# Reshaping a nanobody against a Raoultibacter Hpt domain

Target, an Hpt domain-containing protein from Raoultibacter: MLDETQIDDLIAHGVDYRGGVERFGGNAAMFEKFIFRYLDDDHYELLVQAIEAGDAEEGFRVAHTLKGVVGNLSFASYFELLEPLTEALRAGDIDAARPLMPSVAKAHEDVTAALERTRS

Starting nanobody: QVQLVESGGGLVQAGGSLRLSCAASGSIENFNNYGWYRQAPGKQRELVAVILTDGLTNYADSVEGRSTISSDNAKNTVYLQLSSLKPEDTAVYYCNAQSIDPRDPDERDNYWGQGTQVTVSS

Structure prediction before any mutation:
Amino acid sequence: MLDETQIDDLIAHGVDYRGGVERFGGNAAMFEKFIFRYLDDDHYELLVQAIEAGDAEEGFRVAHTLKGVVGNLSFASYFELLEPLTEALRAGDIDAARPLMPSVAKAHEDVTAALERTRS
Amino acid sequence: QVQLVESGGGLVQAGGSLRLSCAASGSIENFNNYGWYRQAPGKQRELVAVILTDGLTNYADSVEGRSTISSDNAKNTVYLQLSSLKPEDTAVYYCNAQSIDPRDPDERDNYWGQGTQVTVSS
Repeated sequence: MLDETQIDDLIAHGVDYRGGVERFGGNAAMFEKFIFRYLDDDHYELLVQAIEAGDAEEGFRVAHTLKGVVGNLSFASYFELLEPLTEALRAGDIDAARPLMPSVAKAHEDVTAALERTRS
Repeated sequence: QVQLVESGGGLVQAGGSLRLSCAASGSIENFNNYGWYRQAPGKQRELVAVILTDGLTNYADSVEGRSTISSDNAKNTVYLQLSSLKPEDTAVYYCNAQSIDPRDPDERDNYWGQGTQVTVSS
């Protein structure tokens, strides 16, 4: 179970902790297990690779999955940034997707750093 | 719009097994996860197992190693296999489905079935 300082740090960096616990039926222990599994998820790296390759079809598959992952973990601002990215890739529009990546990268880095601080 | 219907509950001897089913219908394409919860008499409802849309699963400690959550996307059905059942597993088991719909950010979709009773006799 995380303490208040750890919870506040997560909230400040994009983890809607209270919404997430509520989503898991008030089970904070289960929610806390799930959020750290994000550190082992590779979909963000696969998304970066698909964008670099100009592969909108692969980019869409990965972005759609990543959106589901961060949504389940209540990474609310990250989820909202992924929505227009996912839709641009669904439409095959790699040129519309590319300028959205810096904000997505920041959201990824924020939650990752906060999770690493909390684990250690 | 969305219905979840549980089945497969019943009376079973300790040490036995059951497979619970949850059939989902309606506008289900946006669901991010399915979960199984249970509520024993006089206790609060507790999470038992979760399956995410990418197939990732997690289990409550009380059923770890004795349960498997799975899905059959062709049938829009989620299963909970329970084995090595104990009297303390006696509860009403509920299916849950959740989605995140950015077009309605103030009210996240959270759907429950009616429940199916599992009774484990010693």

The site spans the target's helices and loops. It offers nonpolar side chains (Phe24, Met30, Phe34, Phe79), positive charges (Arg23, Lys33, Arg37) and polar groups around Gly71 and Asn72. The nanobody meets it with its three binding loops, CDR1 to CDR3, and part of its framework.

All structures and binding effects here come from computation, not measurement. Numbering is sequential along each chain, not by an antibody scheme. Residues are the binder's unless assigned to the target.

## Trial 1: N33D and L52V

Do N33D and L52V reduce the binder's affinity for the target?

Prediction: Yes, they reduce it. In the starting design, Asn33 in CDR1 hydrogen-bonds to the target's Asn72, while Leu52 in CDR2 rests against target Phe34 and Asn72. The variant cannot be placed reliably, so its contacts are unknown. Added charge or a shorter nonpolar side chain could be responsible.

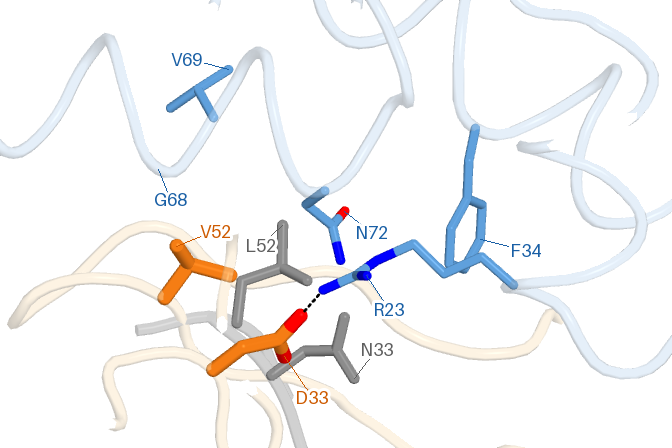
N33D and L52V near target Arg23, Phe34 and Asn72, with old side chains gray, new ones orange and target residues blue. The close-ups each come from a single predicted structure, whose polar contacts are dashed; some don't hold up in repeat predictions, and the text doesn't count them.

## Trial 2: L56F and S99T

Do L56F and S99T leave binding better or worse than the running best?

Prediction: Worse. Leu56 in CDR2 lies against the target's Arg37, and Ser99 in CDR3 grazes target Arg23. Both replacements add bulk, but with no dependable model of the complex, crowding is only a guess.

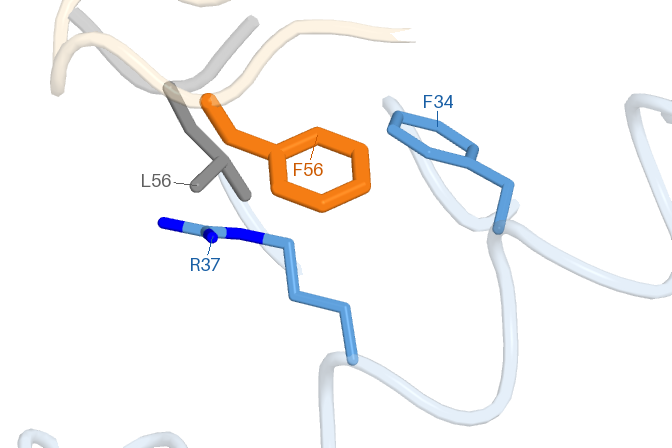
L56F beside target Phe34 and Arg37.

## Trial 3: N58Y and R108E

Hypothetically, would N58Y and R108E make binding worse or better?

Prediction: Worse. Asn58 in CDR2 sits against the target's Lys33 and Phe34, where a tyrosine ring may not fit. Reversing the charge of Arg108 in CDR3 should relieve repulsion from target Arg23, but no trustworthy pose emerges to show it.

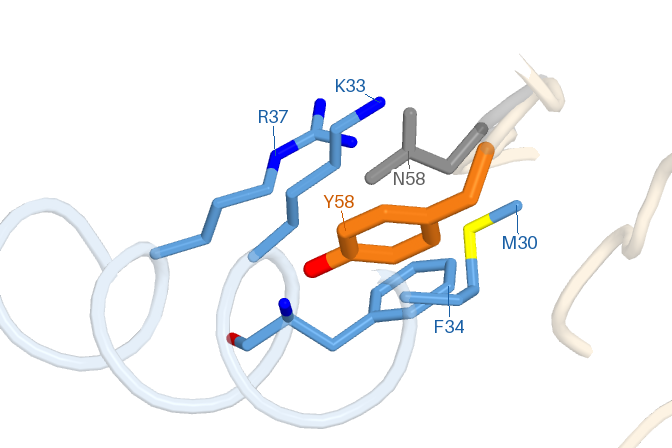
N58Y, overlaid on the earlier pose, near target Met30, Lys33, Phe34 and Arg37.

## Trial 4: D104T and P105N

I'm tempted to drop D104T with P105N. Would that mean missing a better binder?

Prediction: Yes, keep it; it binds better. Neither original CDR3 residue holds a lasting contact. Thr104 now brushes the target's Arg23, and Asn105 hydrogen-bonds to target Glu22, using an amide that proline lacks. Ser99 also gains a backbone bond to target Arg23, though a few contacts elsewhere lapse. Both changes carry forward.

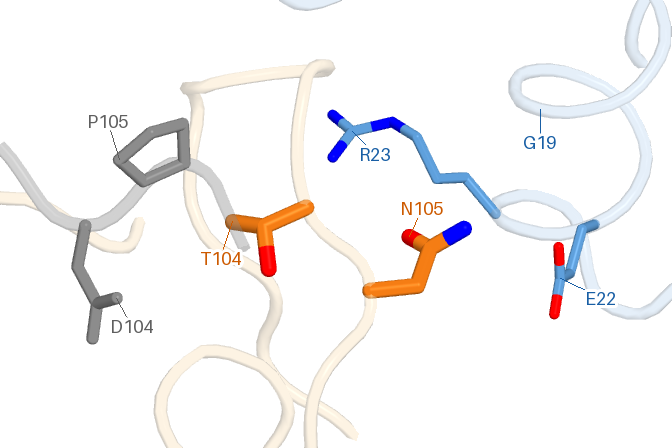
D104T and P105N near target Glu22 and Arg23, with the old binder overlaid on the new pose.

## Trial 5: L56S and N58G

Do L56S and N58G hurt binding?

Prediction: No, they help. In CDR2, Leu56 presses on the target's Phe34 and Arg37, and Asn58 on target Met30 and Phe34. Their smaller replacements only skim these residues, while Arg103 gains a salt bridge to target Glu80. Less bulk may let the binder settle more comfortably. This pair joins the running best.

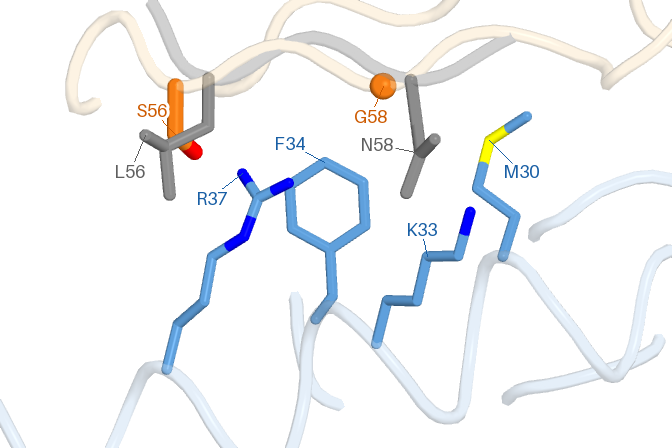
L56S and N58G beside target Met30, Phe34 and Arg37.

## Trial 6: G58A and Y59W

Do G58A and Y59W reduce affinity?

Prediction: Yes, they reduce it. Alanine's methyl group makes fuller contact than glycine with the target's Met30 and Phe34. Trp59, like Tyr59, hardly reaches target Met30. Arg103 loses its bridge to target Glu80. Even a methyl may be too much at 58, though the tryptophan could also be at fault.

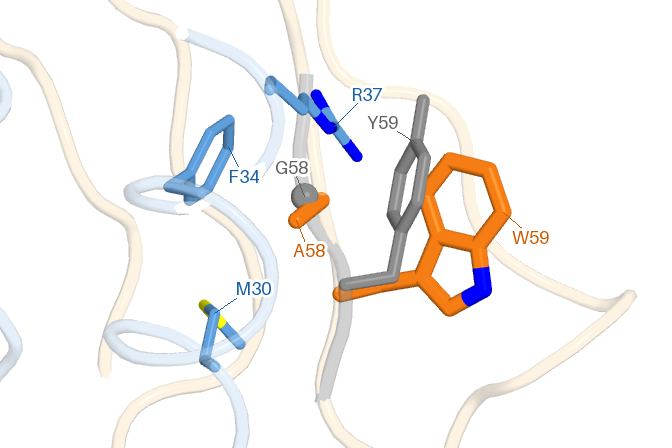
G58A and Y59W near target Met30, Phe34 and Arg37.

## Trial 7: P102A and R103K

Do P102A and R103K leave binding better or worse than the running best?

Prediction: Neither; binding looks about equal. Pro102 covers the target's Gly71, Ser74, Ala76 and Phe79, of which alanine keeps only Phe79. Lys103 touches target Glu80 but lacks arginine's salt bridges to target Glu80 and Glu83. New hydrogen bonds from Tyr37 and Asn105 may compensate. The running best stays.

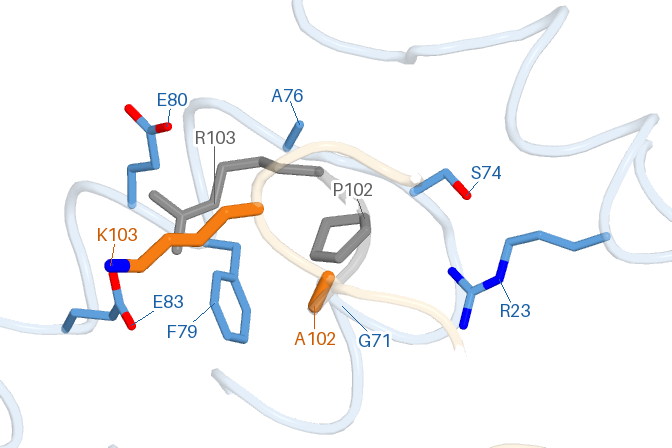
P102A and R103K near target Phe79, Glu80 and Glu83.

## Trial 8: G58L and S99Q

Hypothetically, would G58L and S99Q make binding worse or better?

Prediction: Much worse. Leu58 fills in against the target's Met30 and Phe34, but Val50 comes off target Phe24 and Phe34, and Tyr37 off target Gly25. Gln99 loses serine's backbone bond to target Arg23. The leucine plausibly acts as a wedge, holding its neighbors off the nonpolar patch.

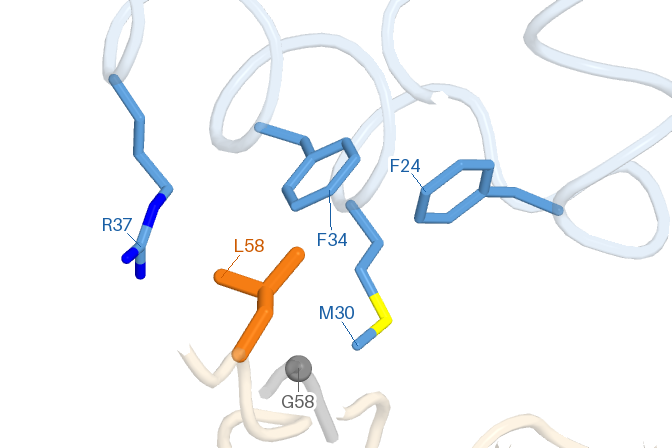
G58L beside target Phe24, Met30 and Phe34.

## Trial 9: L52F and G58R

Would dropping L52F with G58R mean missing a better binder?

Prediction: No, drop it; binding declines sharply. The binder shifts. Phe52 abandons leucine's contact with the target's Phe34 and lies on target Gly68, Val69 and Asn72, while Arg58 pairs with target Asp41. Val50 again leaves both target phenylalanines. The new salt bridge apparently cannot repay the lost packing.

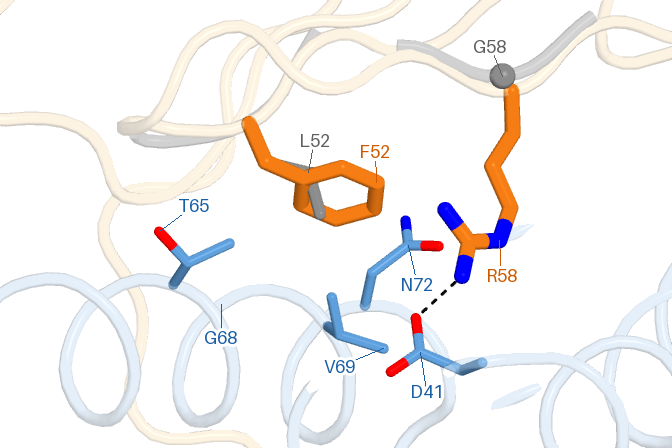
L52F and G58R near target Asp41, Val69 and Asn72, with the old binder overlaid on the new pose.

## Trial 10: T53S and P102Q

Do T53S and P102Q hurt binding?

Prediction: No, they help. Ser53 in CDR2 gives up threonine's hydrogen bond to the target's Asn72 in this model. Gln102 trades proline's packing for a backbone bond to target Lys67; unlike proline, it has a backbone NH to offer. Leu52 reaches target Phe24, and Asp61 bridges to target Lys33. These gains seem to outweigh other CDR3 contacts lost, and both changes are kept.

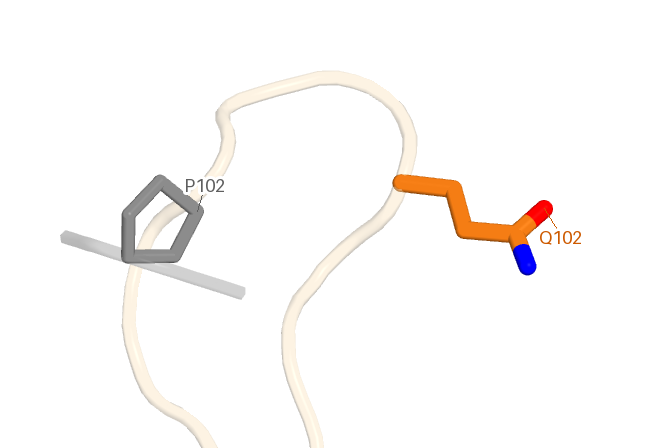
P102Q, with the old binder overlaid on the new pose and no target residue near enough to draw.

## Trial 11: S56L and I100L

Do S56L and I100L reduce affinity?

Prediction: No, they leave it about as is. Leu56 regains contact with the target's Phe34 and Arg37, and Leu100 in CDR3 leans on target Arg23 as isoleucine does. Neither is adopted here. Since leucine seems tolerated at 56, the gain in trial 5 may owe more to Gly58.

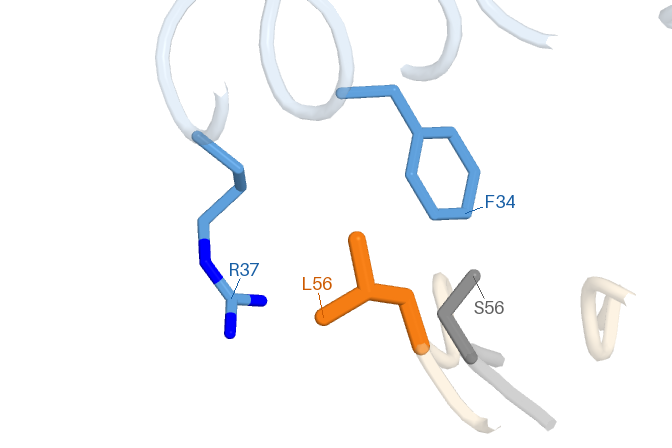
S56L beside target Phe34 and Arg37.

## Trial 12: I100L and N105S

Do I100L and N105S leave binding better or worse than the running best?

Prediction: Neither; it looks about equal. By now Asn105 hydrogen-bonds to the target's Arg23 and Gly71 and lies against target Phe79. The shorter serine holds none of this. However, Leu100 moves from target Arg23 onto target Gly71, Asn72 and Phe79, and CDR1 gains bonds to that asparagine, perhaps making up the loss. The running best is unchanged.

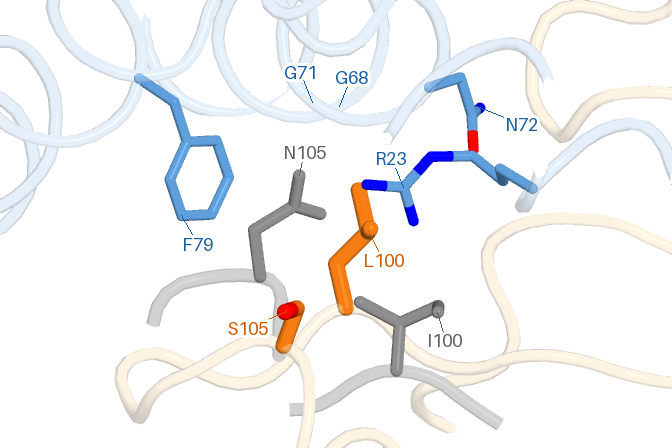
I100L and N105S near target Arg23, Gly71, Asn72 and Phe79.

## Trial 13: G58L and Q102W

Hypothetically, would G58L and Q102W make binding worse or better?

Prediction: Far worse. Both large side chains find partners: Leu58 on the target's Phe24, Met30, Phe34 and Arg37, and Trp102 on target Arg23, Gly71, Asn72 and Phe79. But the binder moves, and Val50 loses its grip on the nonpolar patch. The echo of trial 8 points toward Leu58.

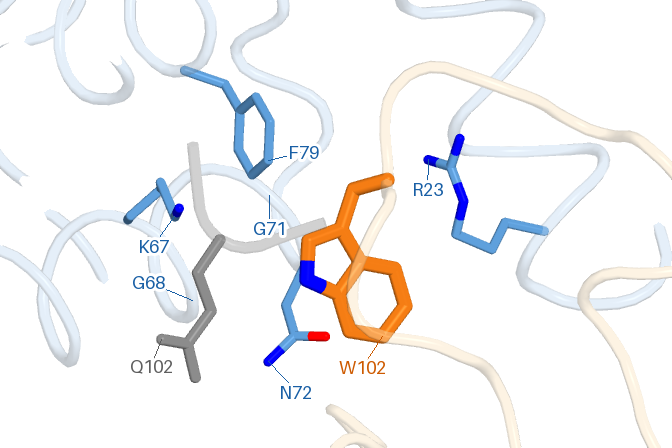
Q102W near target Arg23, Asn72 and Phe79, with the old binder overlaid on the new pose.

## Trial 14: G58R and Y59G

Would dropping G58R with Y59G mean missing a better binder?

Prediction: No, drop it; binding falls steeply. Gly58 and Tyr59 both sit lightly against the target's Met30, and the variant finds no reliable pose. Arginine may crowd that surface, and removing the tyrosine may loosen CDR2.

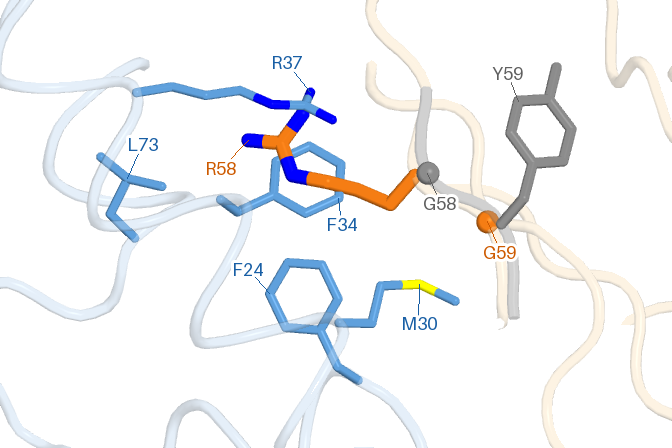
G58R and Y59G, overlaid on the earlier pose, near target Met30, Phe34 and Arg37.

## Trial 15: V50G and T104S

Do V50G and T104S hurt binding?

Prediction: Yes, badly. Val50 in CDR2 nestles among the target's Phe24, Met30 and Phe34, whereas glycine scarcely reaches the last of these, probably leaving a cavity. Ser104 loses threonine's faint contact with target Phe79, and the backbone bonds of Gln102 and Asn105 disappear.

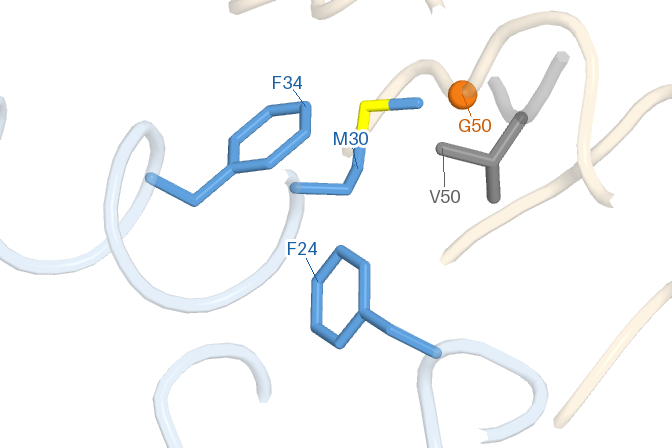
V50G beside target Phe24, Met30 and Phe34.

## Trial 16: V50D and T104S

Do V50D and T104S reduce affinity?

Prediction: Yes, greatly. Of valine's partners, Asp50 keeps only the target's Phe24, and burying a charge among nonpolar groups is generally costly. Ser104 again makes no stable contact, and Gln102 and Asn105 again lose bonds. Because T104S appears in both trials, position 50 cannot take all the blame.

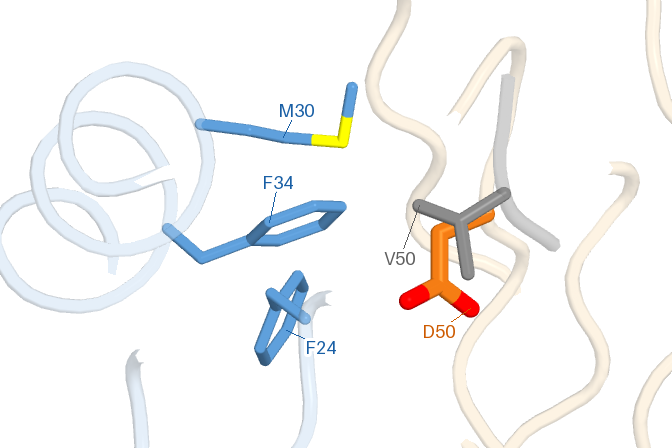
V50D beside target Phe24, Met30 and Phe34.

## Trial 17: L52Q and N105F

Do L52Q and N105F leave binding better or worse than the running best?

Prediction: Worse. Gln52 gains a hydrogen bond to the backbone of the target's Asn72 but loses leucine's contact with target Phe24. Phe105 spreads over target Gly71, Ser74, Ala76 and Phe79, forfeiting asparagine's hydrogen bonds. Glu64 also loses its bridge to target Lys33. Each position seems better served by its earlier chemistry.

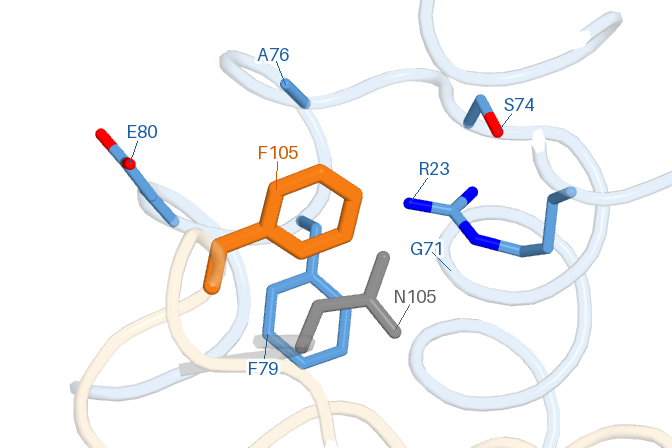
N105F near target Gly71, Ser74, Ala76 and Phe79.

## Trial 18: N33I and I100L

Hypothetically, would N33I and I100L make binding worse or better?

Prediction: Better. Asn33 now only brushes the target's Arg23 and Asn72, and Ile33 keeps just the light touch on Arg23. Leu100 rests on that arginine as isoleucine does. The contacts do not explain the gain. I100L accompanies two neutral results, which hints at N33I without proving it. Both changes are kept.

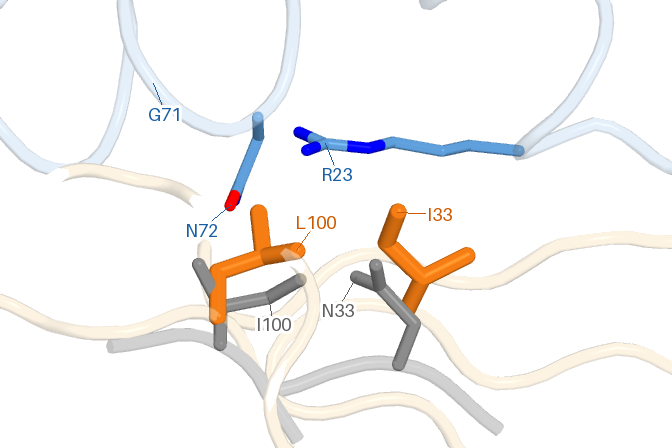
N33I and I100L near target Arg23, Gly71 and Asn72.

## The resulting design

The design from trial 18 is the overall best, predicted to bind far better than the start, with a confidently modelled interface. It carries N33I, T53S, L56S, N58G, I100L, P102Q, D104T and P105N.

Final sequence: QVQLVESGGGLVQAGGSLRLSCAASGSIENFNIYGWYRQAPGKQRELVAVILSDGSTGYADSVEGRSTISSDNAKNTVYLQLSSLKPEDTAVYYCNAQSLDQRTNDERDNYWGQGTQVTVSS

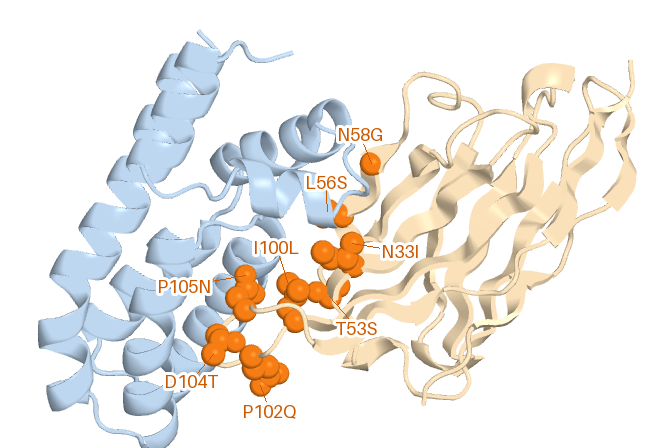
The final complex, with the target pale blue, the binder pale orange and the changed side chains as orange spheres.

## What this target wants

The changes come in pairs, so preferences at single positions are inferences.

The predictions favor compact nonpolar side chains at Leu47, Val50 and Leu52 against the target's patch of Phe24, Met30 and Phe34, with glycine at 58 leaving them room. Position 56 accepts serine or leucine.

Around that core they favor polar partners: Tyr37 for target Gly25, Asp61 and Glu64 for target Lys33, and Asn32 and Ser53, bonded in the final model, for target Asn72. In CDR3, they favor replacing the prolines with Gln102 and Asn105, which bond to target Lys67, Arg23 and Gly71, while Leu100 lies on target Arg23.

They disfavor bulk at 58, a hole or charge at 50, and the valine, phenylalanine and glutamine tried at 52. Above all, they argue against new contacts that come at the price of lifting Val50 off the target's phenylalanines.